# Side-chain changes in a minibinder against 3-deoxy-manno-octulosonate cytidylyltransferase

The target is 3-deoxy-manno-octulosonate cytidylyltransferase from Flavobacteriales.

Target sequence: MKTIALIPARLESERFPNKLLKKINGIPIILKTYRSAIDTKLFDEVYVVSANSEILDLIVSEGGLVSKSLKNHSSGTDRIAEAAVNIDHHIVVNLQGDEPFINKDAISDLINSFKDPNVQIASLMTKFKSFDEINNPNNVKVIVDNNSNAIYFSRLPIPYGSNKVQDYNRHIGVYAFLKDSLIDFSKLERSKLEMIESLEGNRIVENSKKIKMISTSFHGISIDTPEDLLNAKKFSSQND

Starting binder sequence: MESSVYIKRQPNNRARIIIYMGPDDDEAWLRRMRRKAIELLMRNAGAKRARYIVRRFGPGGRGVIVDVELF

Predicted structure:
């Protein structure tokens, strides 16, 4: 199965303008993410997808492969769907540009889930460490059915009523798609619960499509705020 | 076929640009996309000039490969 990574990248952000060019120990976030993807050796090709010339220049300087975004997109997934349309592949992994610490074993498990011919869309989940994490609306909770297909994604603690941390699953925002499934997804309108929760995964479940959730012990670091950047710098200093 | 532009720098001051022309894209659009991609590559490499070869593929020649040498 030919597998590619697409890394959507844009500099326009209300909460953290230009964050993908901010540096973790001398290395821009987007470059660290790109290198992390390459270093897994799981992808036949890795593309960074952007309209921003600064990002394109940086990746091209690294010898990397870029796809220039030609349309304005409301989401990173729509951006990678544009890029993917003309690429010959079977599986595309959508890696977030602001999650620079990619785990090879987690991504390998995600890709391998497509050995099941019923899997068209897959994503990752892990366990929470504490109720403080569960109660944090920046951490996405996912509940699953008996076949580990997602039922719903929420910023509130779901399921209601459990006092056991292990009853809660944390969504890790890495998605993998069959090519046609990514293109079909990009044609769906933004859905009601997707907009209310600001969670793109709900578009899939609201349209009665399946997302296979793959369990991992991996916990990523997402950089959404300047405080997240400080934490990422500490993590990188201790683990690089 | 949707519009797309892919760029990769290669060893020895070479690069490849792949352009897919969508139904509404004309030759002026193609020349503009090629020019912008070559300008990015020249800036990136510190090059003063570029030579390139254009090849067409696919239905109606709407797939375009541009192989670039930077100086």
């Amino acid at each position: 199965m030919k597998t590619i990574a697409l890394i959507p990248a844009r500099l326009e952000s209300e909460r953290f303008p230009n964050k993908l060019l901010k540096k973790i120990n001398g290395i821009p976030i987007i470059l660290k993410t790109y290198r992390s993807a390459i270093d897994t050796k799981l992808f036949d090709e890795v593309y960074v997808v952007s309209a921003n010339s600064e990002i394109l220049d940086l990746i091209v300087s690294e010898g990397g492969l870029v796809s220039k975004s030609l349309k304005n997109h409301s989401s990173g997934t729509d951006r990678i769907a544009e890029a993917a349309v003309n690429i010959d592949h079977h599986i595309v992994v959508n890696l977030q540009g602001d999650e620079p610490f990619i785990n090879k074993d987690a991504i390998s498990d995600l890709i391998n889930s497509f050995k099941d011919p019923n899997v068209q869309i897959a994503s990752l989940m892990t366990k929470f460490k504490s109720f403080d994490e569960i109660n944090n609306p920046n951490n996405v909770k996912v509940i699953v059915d008996n076949n580990s297909n997602a039922i719903y994604f929420s910023r509130l603690p779901i399921p209601y009523g459990s006092n056991k941390v292990q009853d809660y699953n944390r969504h890790i925002g890495v998605y993998a798609f069959l090519k046609d499934s990514l293109i079909d997804f990009s044609k769906l309108e933004r859905s009601k619960l997707e907009m209310i929760e600001s969670l793109e995964g709900n578009r899939i479940v609201e349209n009665s499509k399946k997302i296979k959730m793959i369990s991992t012990s991996f916990h990523g670091i997402s950089i959404d705020t300047p405080e997240d950047l400080l934490n990422a710098k500490k993590f990188s200093s201790q683990n690089d | 076929m949707e519009s797309s532009v892919y760029i990769k720098r290669q060893p020895n001051n070479r690069a490849r640009i792949i352009i897919y022309m969508g139904p509404d894209d004309d030759e002026a659009w193609l020349r503009r996309m090629r020019r912008k991609a070559i300008e990015l590559l020249m800036r990136n490499a510190g090059a003063k000039r570029a030579r390139y070869i254009v090849r067409r593929f696919g239905p109606g020649g709407r797939g375009v490969i541009v192989d670039v040498e930077l100086f």

All structures and binding outcomes here are computed predictions, and none has been measured in a laboratory.

## Trial 1: R9Y

Problem: R9, on the binder's first strand, rests against the target's V60. Does R9Y make this a better binder?

Solution: No, it is predicted to make a far worse one. The variant cannot be placed reliably on the target, so its contacts are unknown. A rigid aromatic ring may fit poorly where arginine can bend aside. The starting design remains the parent sequence.

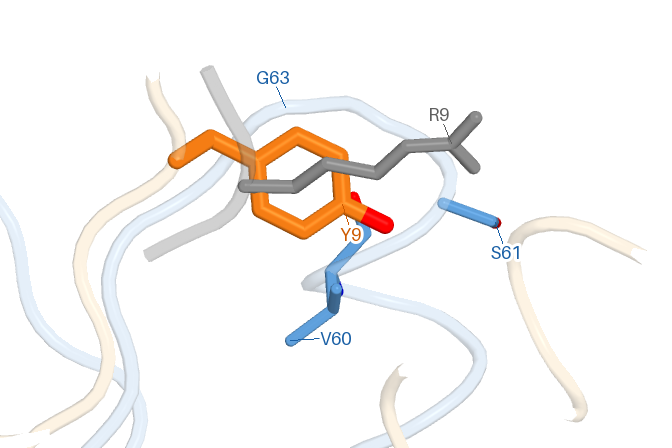
R9Y near target V60, S61 and G63, with the old side chain in gray, the new one in orange and target residues in blue. Here and below, any dashes link polar atoms that lie close in one sampled model; the text goes by what most predictions agree on, which may be fewer bonds.

## Trial 2: Y6Q

Problem: Y6, on the binder's first strand, touches target Y47, S67, N86 and I87 and hydrogen-bonds to the backbone of A83. Does Y6Q sacrifice binding strength?

Solution: No, predicted strength is roughly preserved. Q6 touches only target Y47, but binder Y20 gains a hydrogen bond to the backbone of target N86, which may offset the loss. The change is not kept.

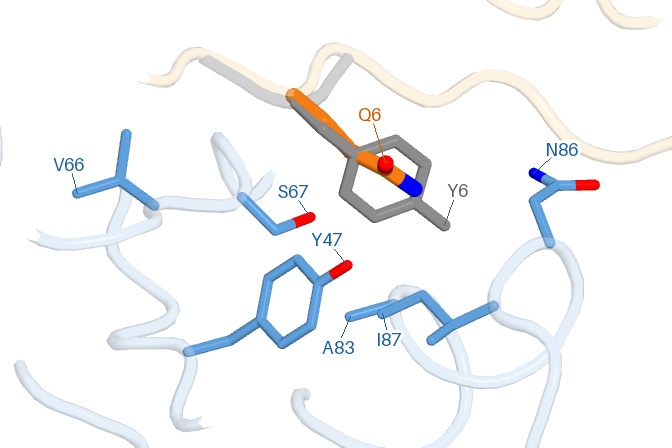
Y6Q among target Y47, S67, A83, N86 and I87.

## Trial 3: E2D

Problem: The binder's loop residue E2 forms a salt bridge with target K71, touches V85 and makes a backbone hydrogen bond to N86. If the E2D variant were made, would it lose grip on the target?

Solution: No, its modelled grip stays about the same. The shorter aspartate loses the salt bridge but keeps the other contacts, and binder Y6 gains packing against target A83. The salt bridge therefore seems dispensable. The parent sequence keeps E2.

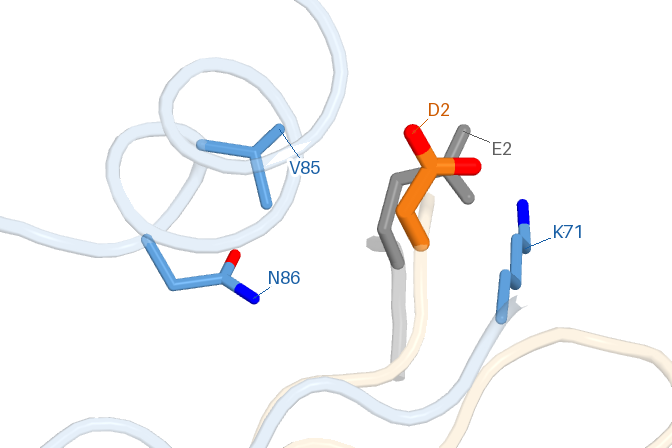
E2D beside target K71, V85 and N86.

## Trial 4: N44V

Problem: N44, on the binder's first helix, lies against target V60 and S61 and hydrogen-bonds to S61 and the backbone of D57. How would binding shift if the binder took on N44V?

Solution: It is predicted to strengthen greatly. V44 gives up both hydrogen bonds and sits against target D57, V60 and S61. A compact nonpolar group probably suits the surface around V60 better than an amide, which must shed water to bind. The gain comes even though binder K36 now lies near the like charge of target K68. N44V enters the parent sequence.

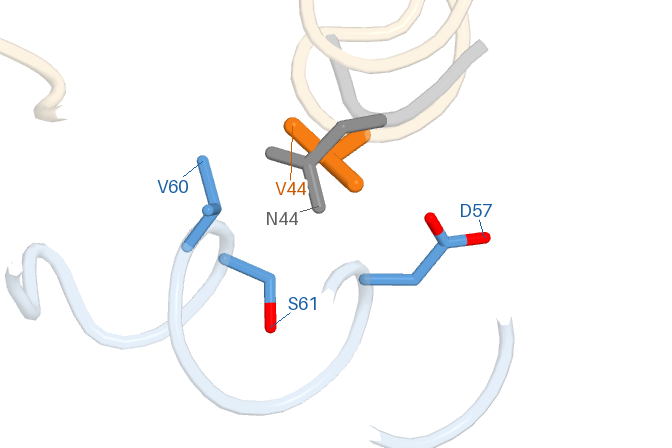
N44V beside target D57, V60 and S61.

## Trial 5: L40I

Problem: L40, a turn away on the same binder helix, contacts target L56 and V60. Is L40I expected to enhance or reduce affinity?

Solution: It is expected to reduce it. I40 touches the same residues, and binder K36 is no longer close to target K68, so the contacts do not explain the loss. Isoleucine branches nearer the backbone and may fit this spot less well. L40 stays.

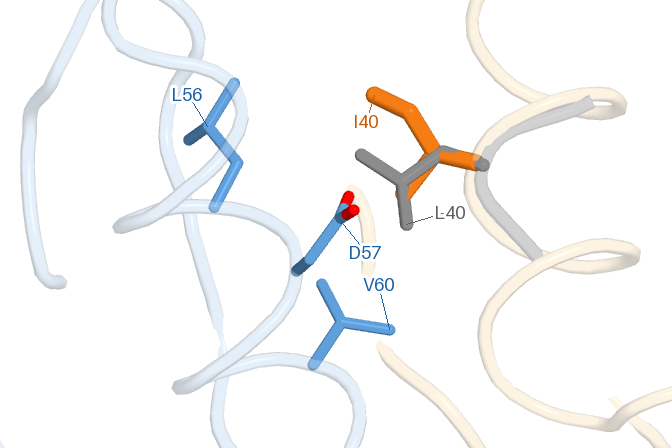
L40I beside target L56, D57 and V60.

## Trial 6: S3R

Problem: The binder's loop residue S3 only grazes target L70 and E82. Would S3R help or hurt the interaction?

Solution: It would hurt, according to the prediction. R3 leans on target L70, and binder K36 again parts from target K68. Neither obviously accounts for the decline, though a charged group may be a poor neighbour for leucine. The parent sequence keeps S3.

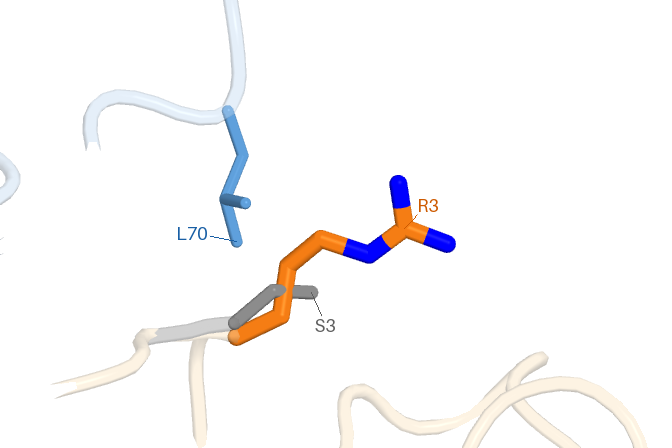
S3R next to target L70.

## Trial 7: R9H

Problem: Binder R9 still lies against target V60. Does R9H make the design a better binder?

Solution: No, the prediction is for a much poorer one. H9 touches target G63 in place of V60. Losing the nonpolar contact with V60 may be part of the cost, and the flat ring may match this surface badly. The change is dropped.

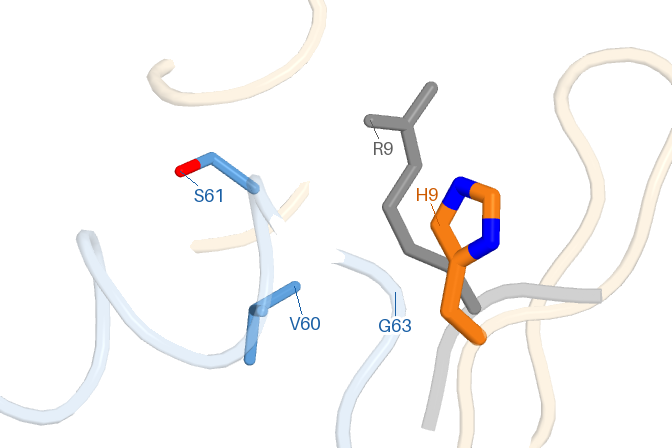
R9H near target V60, S61 and G63.

## Trial 8: G63K

Problem: The binder's own G63, on its fourth strand, makes no lasting contact with the target. Does G63K sacrifice binding strength?

Solution: No, computed strength improves. K63 has no consistent target partner either, so the contacts offer no explanation. Glycine is flexible and generally a poor strand former, and lysine may steady the binder's sheet. G63K joins N44V in the parent sequence.

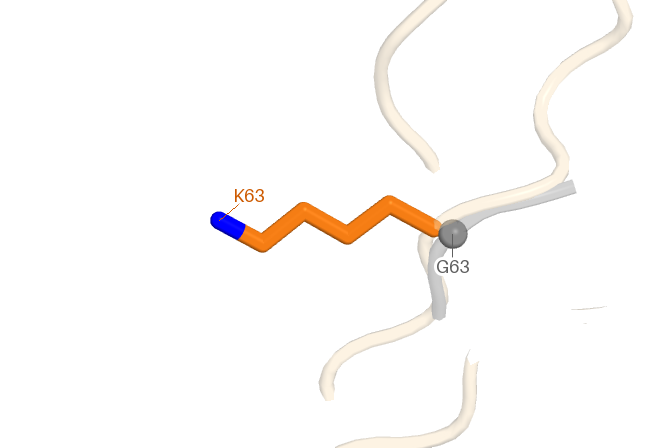
The binder's G63K change, with no target residue near enough to be drawn.

## Trial 9: Y6R

Problem: Binder Y6 sits among target Y47, S67, N86 and I87 and hydrogen-bonds to the backbone of A83. If the Y6R variant were made, would it lose grip?

Solution: Yes, its predicted grip would loosen sharply. R6 still touches target Y47, S67 and I87, and its hydrogen bond goes to the backbone of N86. Since neutral glutamine is tolerated with less contact, the likely trouble is a positive charge beside Y47 and I87. Y6 stays.

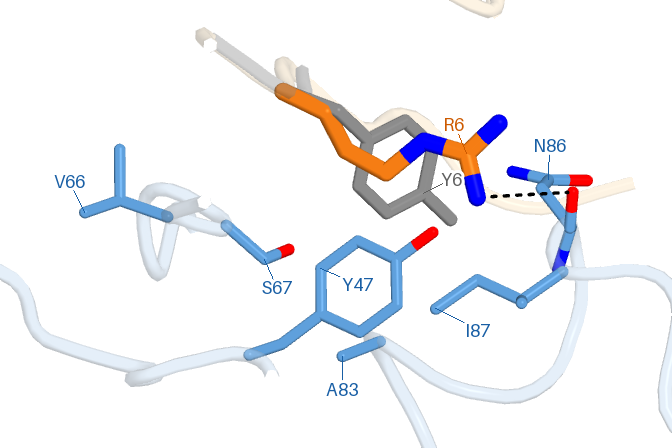
Y6R among target Y47, S67, A83, N86 and I87.

## Trial 10: R9W

Problem: Target V60 remains the packing partner of binder R9. How would binding shift with R9W?

Solution: It is expected to weaken severely. No dependable bound arrangement emerges, so no new contacts can be described. Together with tyrosine and histidine, tryptophan suggests that aromatic rings are the wrong shape for this site. The parent sequence is unchanged.

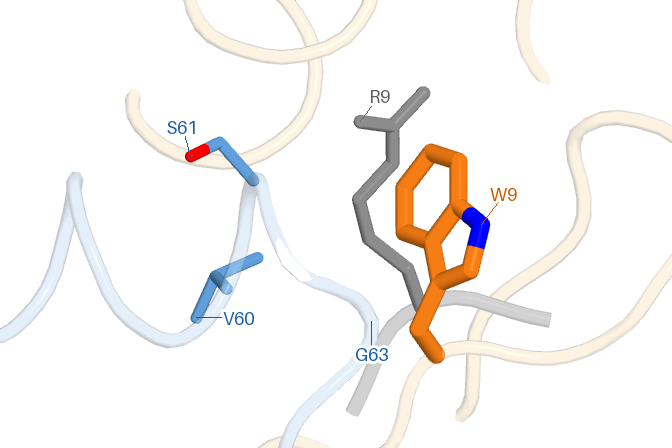
R9W near target V60, S61 and G63.

## Trial 11: L40Y

Problem: Binder L40 covers the nonpolar pair L56 and V60 on a target helix. Is L40Y expected to be affinity-enhancing or affinity-reducing?

Solution: It is expected to be strongly reducing. The binder's position on the target becomes uncertain. Tyrosine may be too bulky, and since even isoleucine falls short, the site appears selective for leucine's shape. L40 is retained.

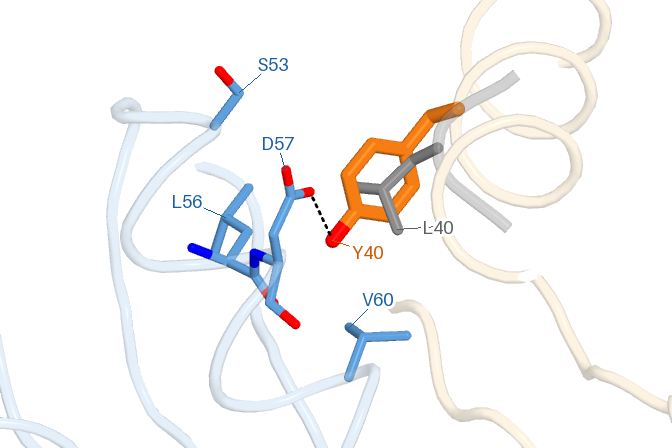
L40Y beside target S53, L56, D57 and V60.

## Trial 12: R9P

Problem: On the binder's first strand, R9 has target V60 as its partner. Would R9P help or hurt the interaction?

Solution: It is predicted to help. P9 keeps the V60 contact and also nestles against the target loop of G63, G64 and L65. Elsewhere, binder K8 gains a salt bridge with target E45, while binder S4 packs against target N86 and binder Y6 hydrogen-bonds to that residue's backbone.

Proline often disrupts strands, but here its small ring may fit where aromatic rings do not, and its restricted backbone may settle the neighbouring residues. R9P is carried forward with N44V and G63K.

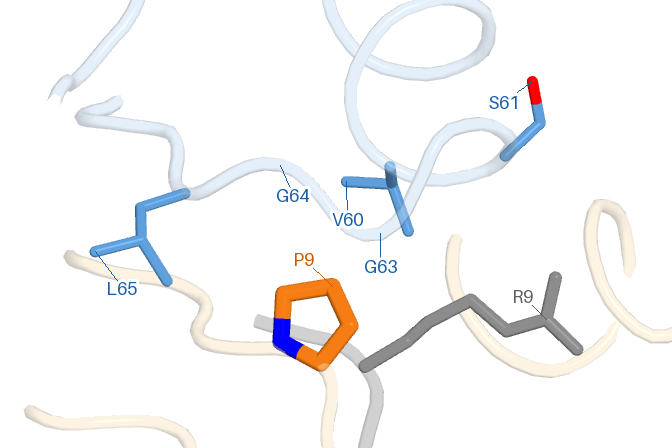
R9P beside target V60, S61, G63, G64 and L65.

## Trial 13: Y6L

Problem: Binder Y6 now touches target Y47, S67, A83, N86 and I87 and hydrogen-bonds to the backbones of A83 and N86. Does Y6L make this a better binder?

Solution: No, it is predicted to be little different. L6 touches just target S67 and I87. Binder S4 loses its hydrogen bond to target N86, and binder V5 its packing against target K68. As with Y6Q, binder Y20 gains a hydrogen bond to the backbone of target N86, which may compensate. The parent sequence keeps Y6.

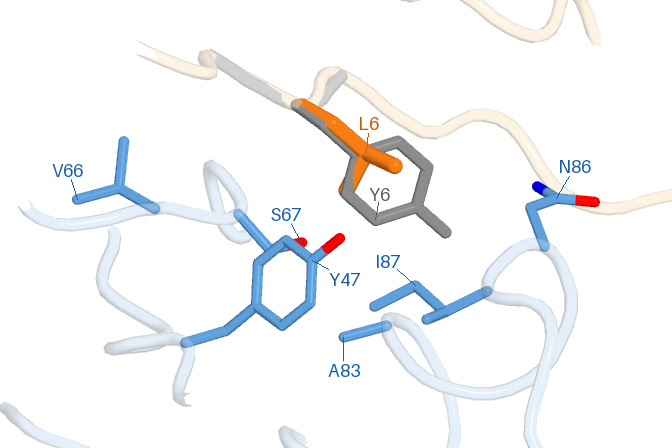
Y6L among target Y47, S67, A83, N86 and I87.

## Trial 14: Y20L

Problem: Y20, on the binder's second strand, rests on target N86. Does Y20L sacrifice binding strength?

Solution: Yes, a great deal of predicted strength is lost. L20 makes no stable target contact, and the binder shifts position. Binder E2, V5 and Y6 lose their packing against target V85, K68 and Y47, respectively. The tyrosine probably braces the whole arrangement, contributing more than its modest contact suggests. Y20 stays.

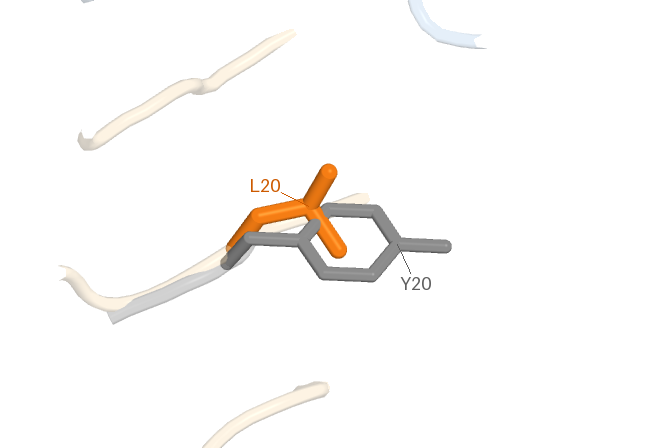
Y20L with the old binder overlaid on the new pose and no target residue near enough to be drawn.

## Trial 15: S4T

Problem: S4, on the binder's first strand, both touches and hydrogen-bonds to target N86. If the S4T variant were made, would it lose grip?

Solution: No, its computed grip is about the same. T4 loses the packing but keeps the hydrogen bond, presumably because threonine also carries a hydroxyl. The change is not adopted.

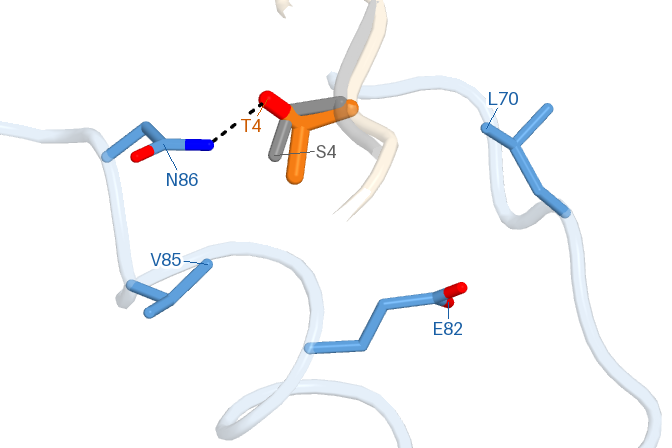
S4T near target L70, E82, V85 and N86.

## The resulting design and what the target wants

The best design overall carries R9P/N44V/G63K. It is predicted to bind far better than the start, and its interface is modelled with confidence.

Final binder sequence: MESSVYIKPQPNNRARIIIYMGPDDDEAWLRRMRRKAIELLMRVAGAKRARYIVRRFGPGGRKVIVDVELF

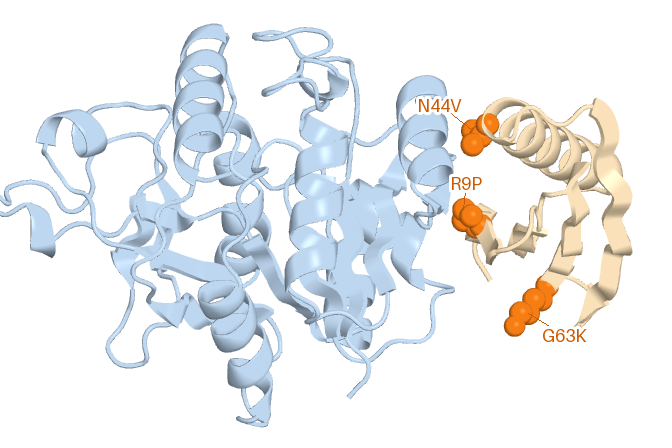
The whole final complex, with the target in pale blue, the binder in pale orange and side chains that differ from the start as orange spheres.

The predictions favor a binder whose first strand pairs with a target strand, through backbone hydrogen bonds from binder V5 and I7 to target K68 and V66. At binder position 9 they favor proline, which fits against target V60 and the adjoining loop, with binder K8 reaching target E45 alongside it. Tyrosine at binder position 20 appears to support the interface at target N86.

On the binder's helix, the predictions favor aliphatic side chains around target V60: leucine at position 40 and valine at 44. Between them, binder R43 pairs with target D57, though no trial tests its importance. Away from the interface, lysine is preferred to glycine at binder position 63.

There is more freedom early in the binder chain. Position 2 accepts either acidic residue, position 4 serine or threonine, and position 6 the uncharged tyrosine, glutamine or leucine. The predictions argue against aromatic rings at binder position 9, arginine at 3 or 6, leucine at 20, and isoleucine or tyrosine at 40.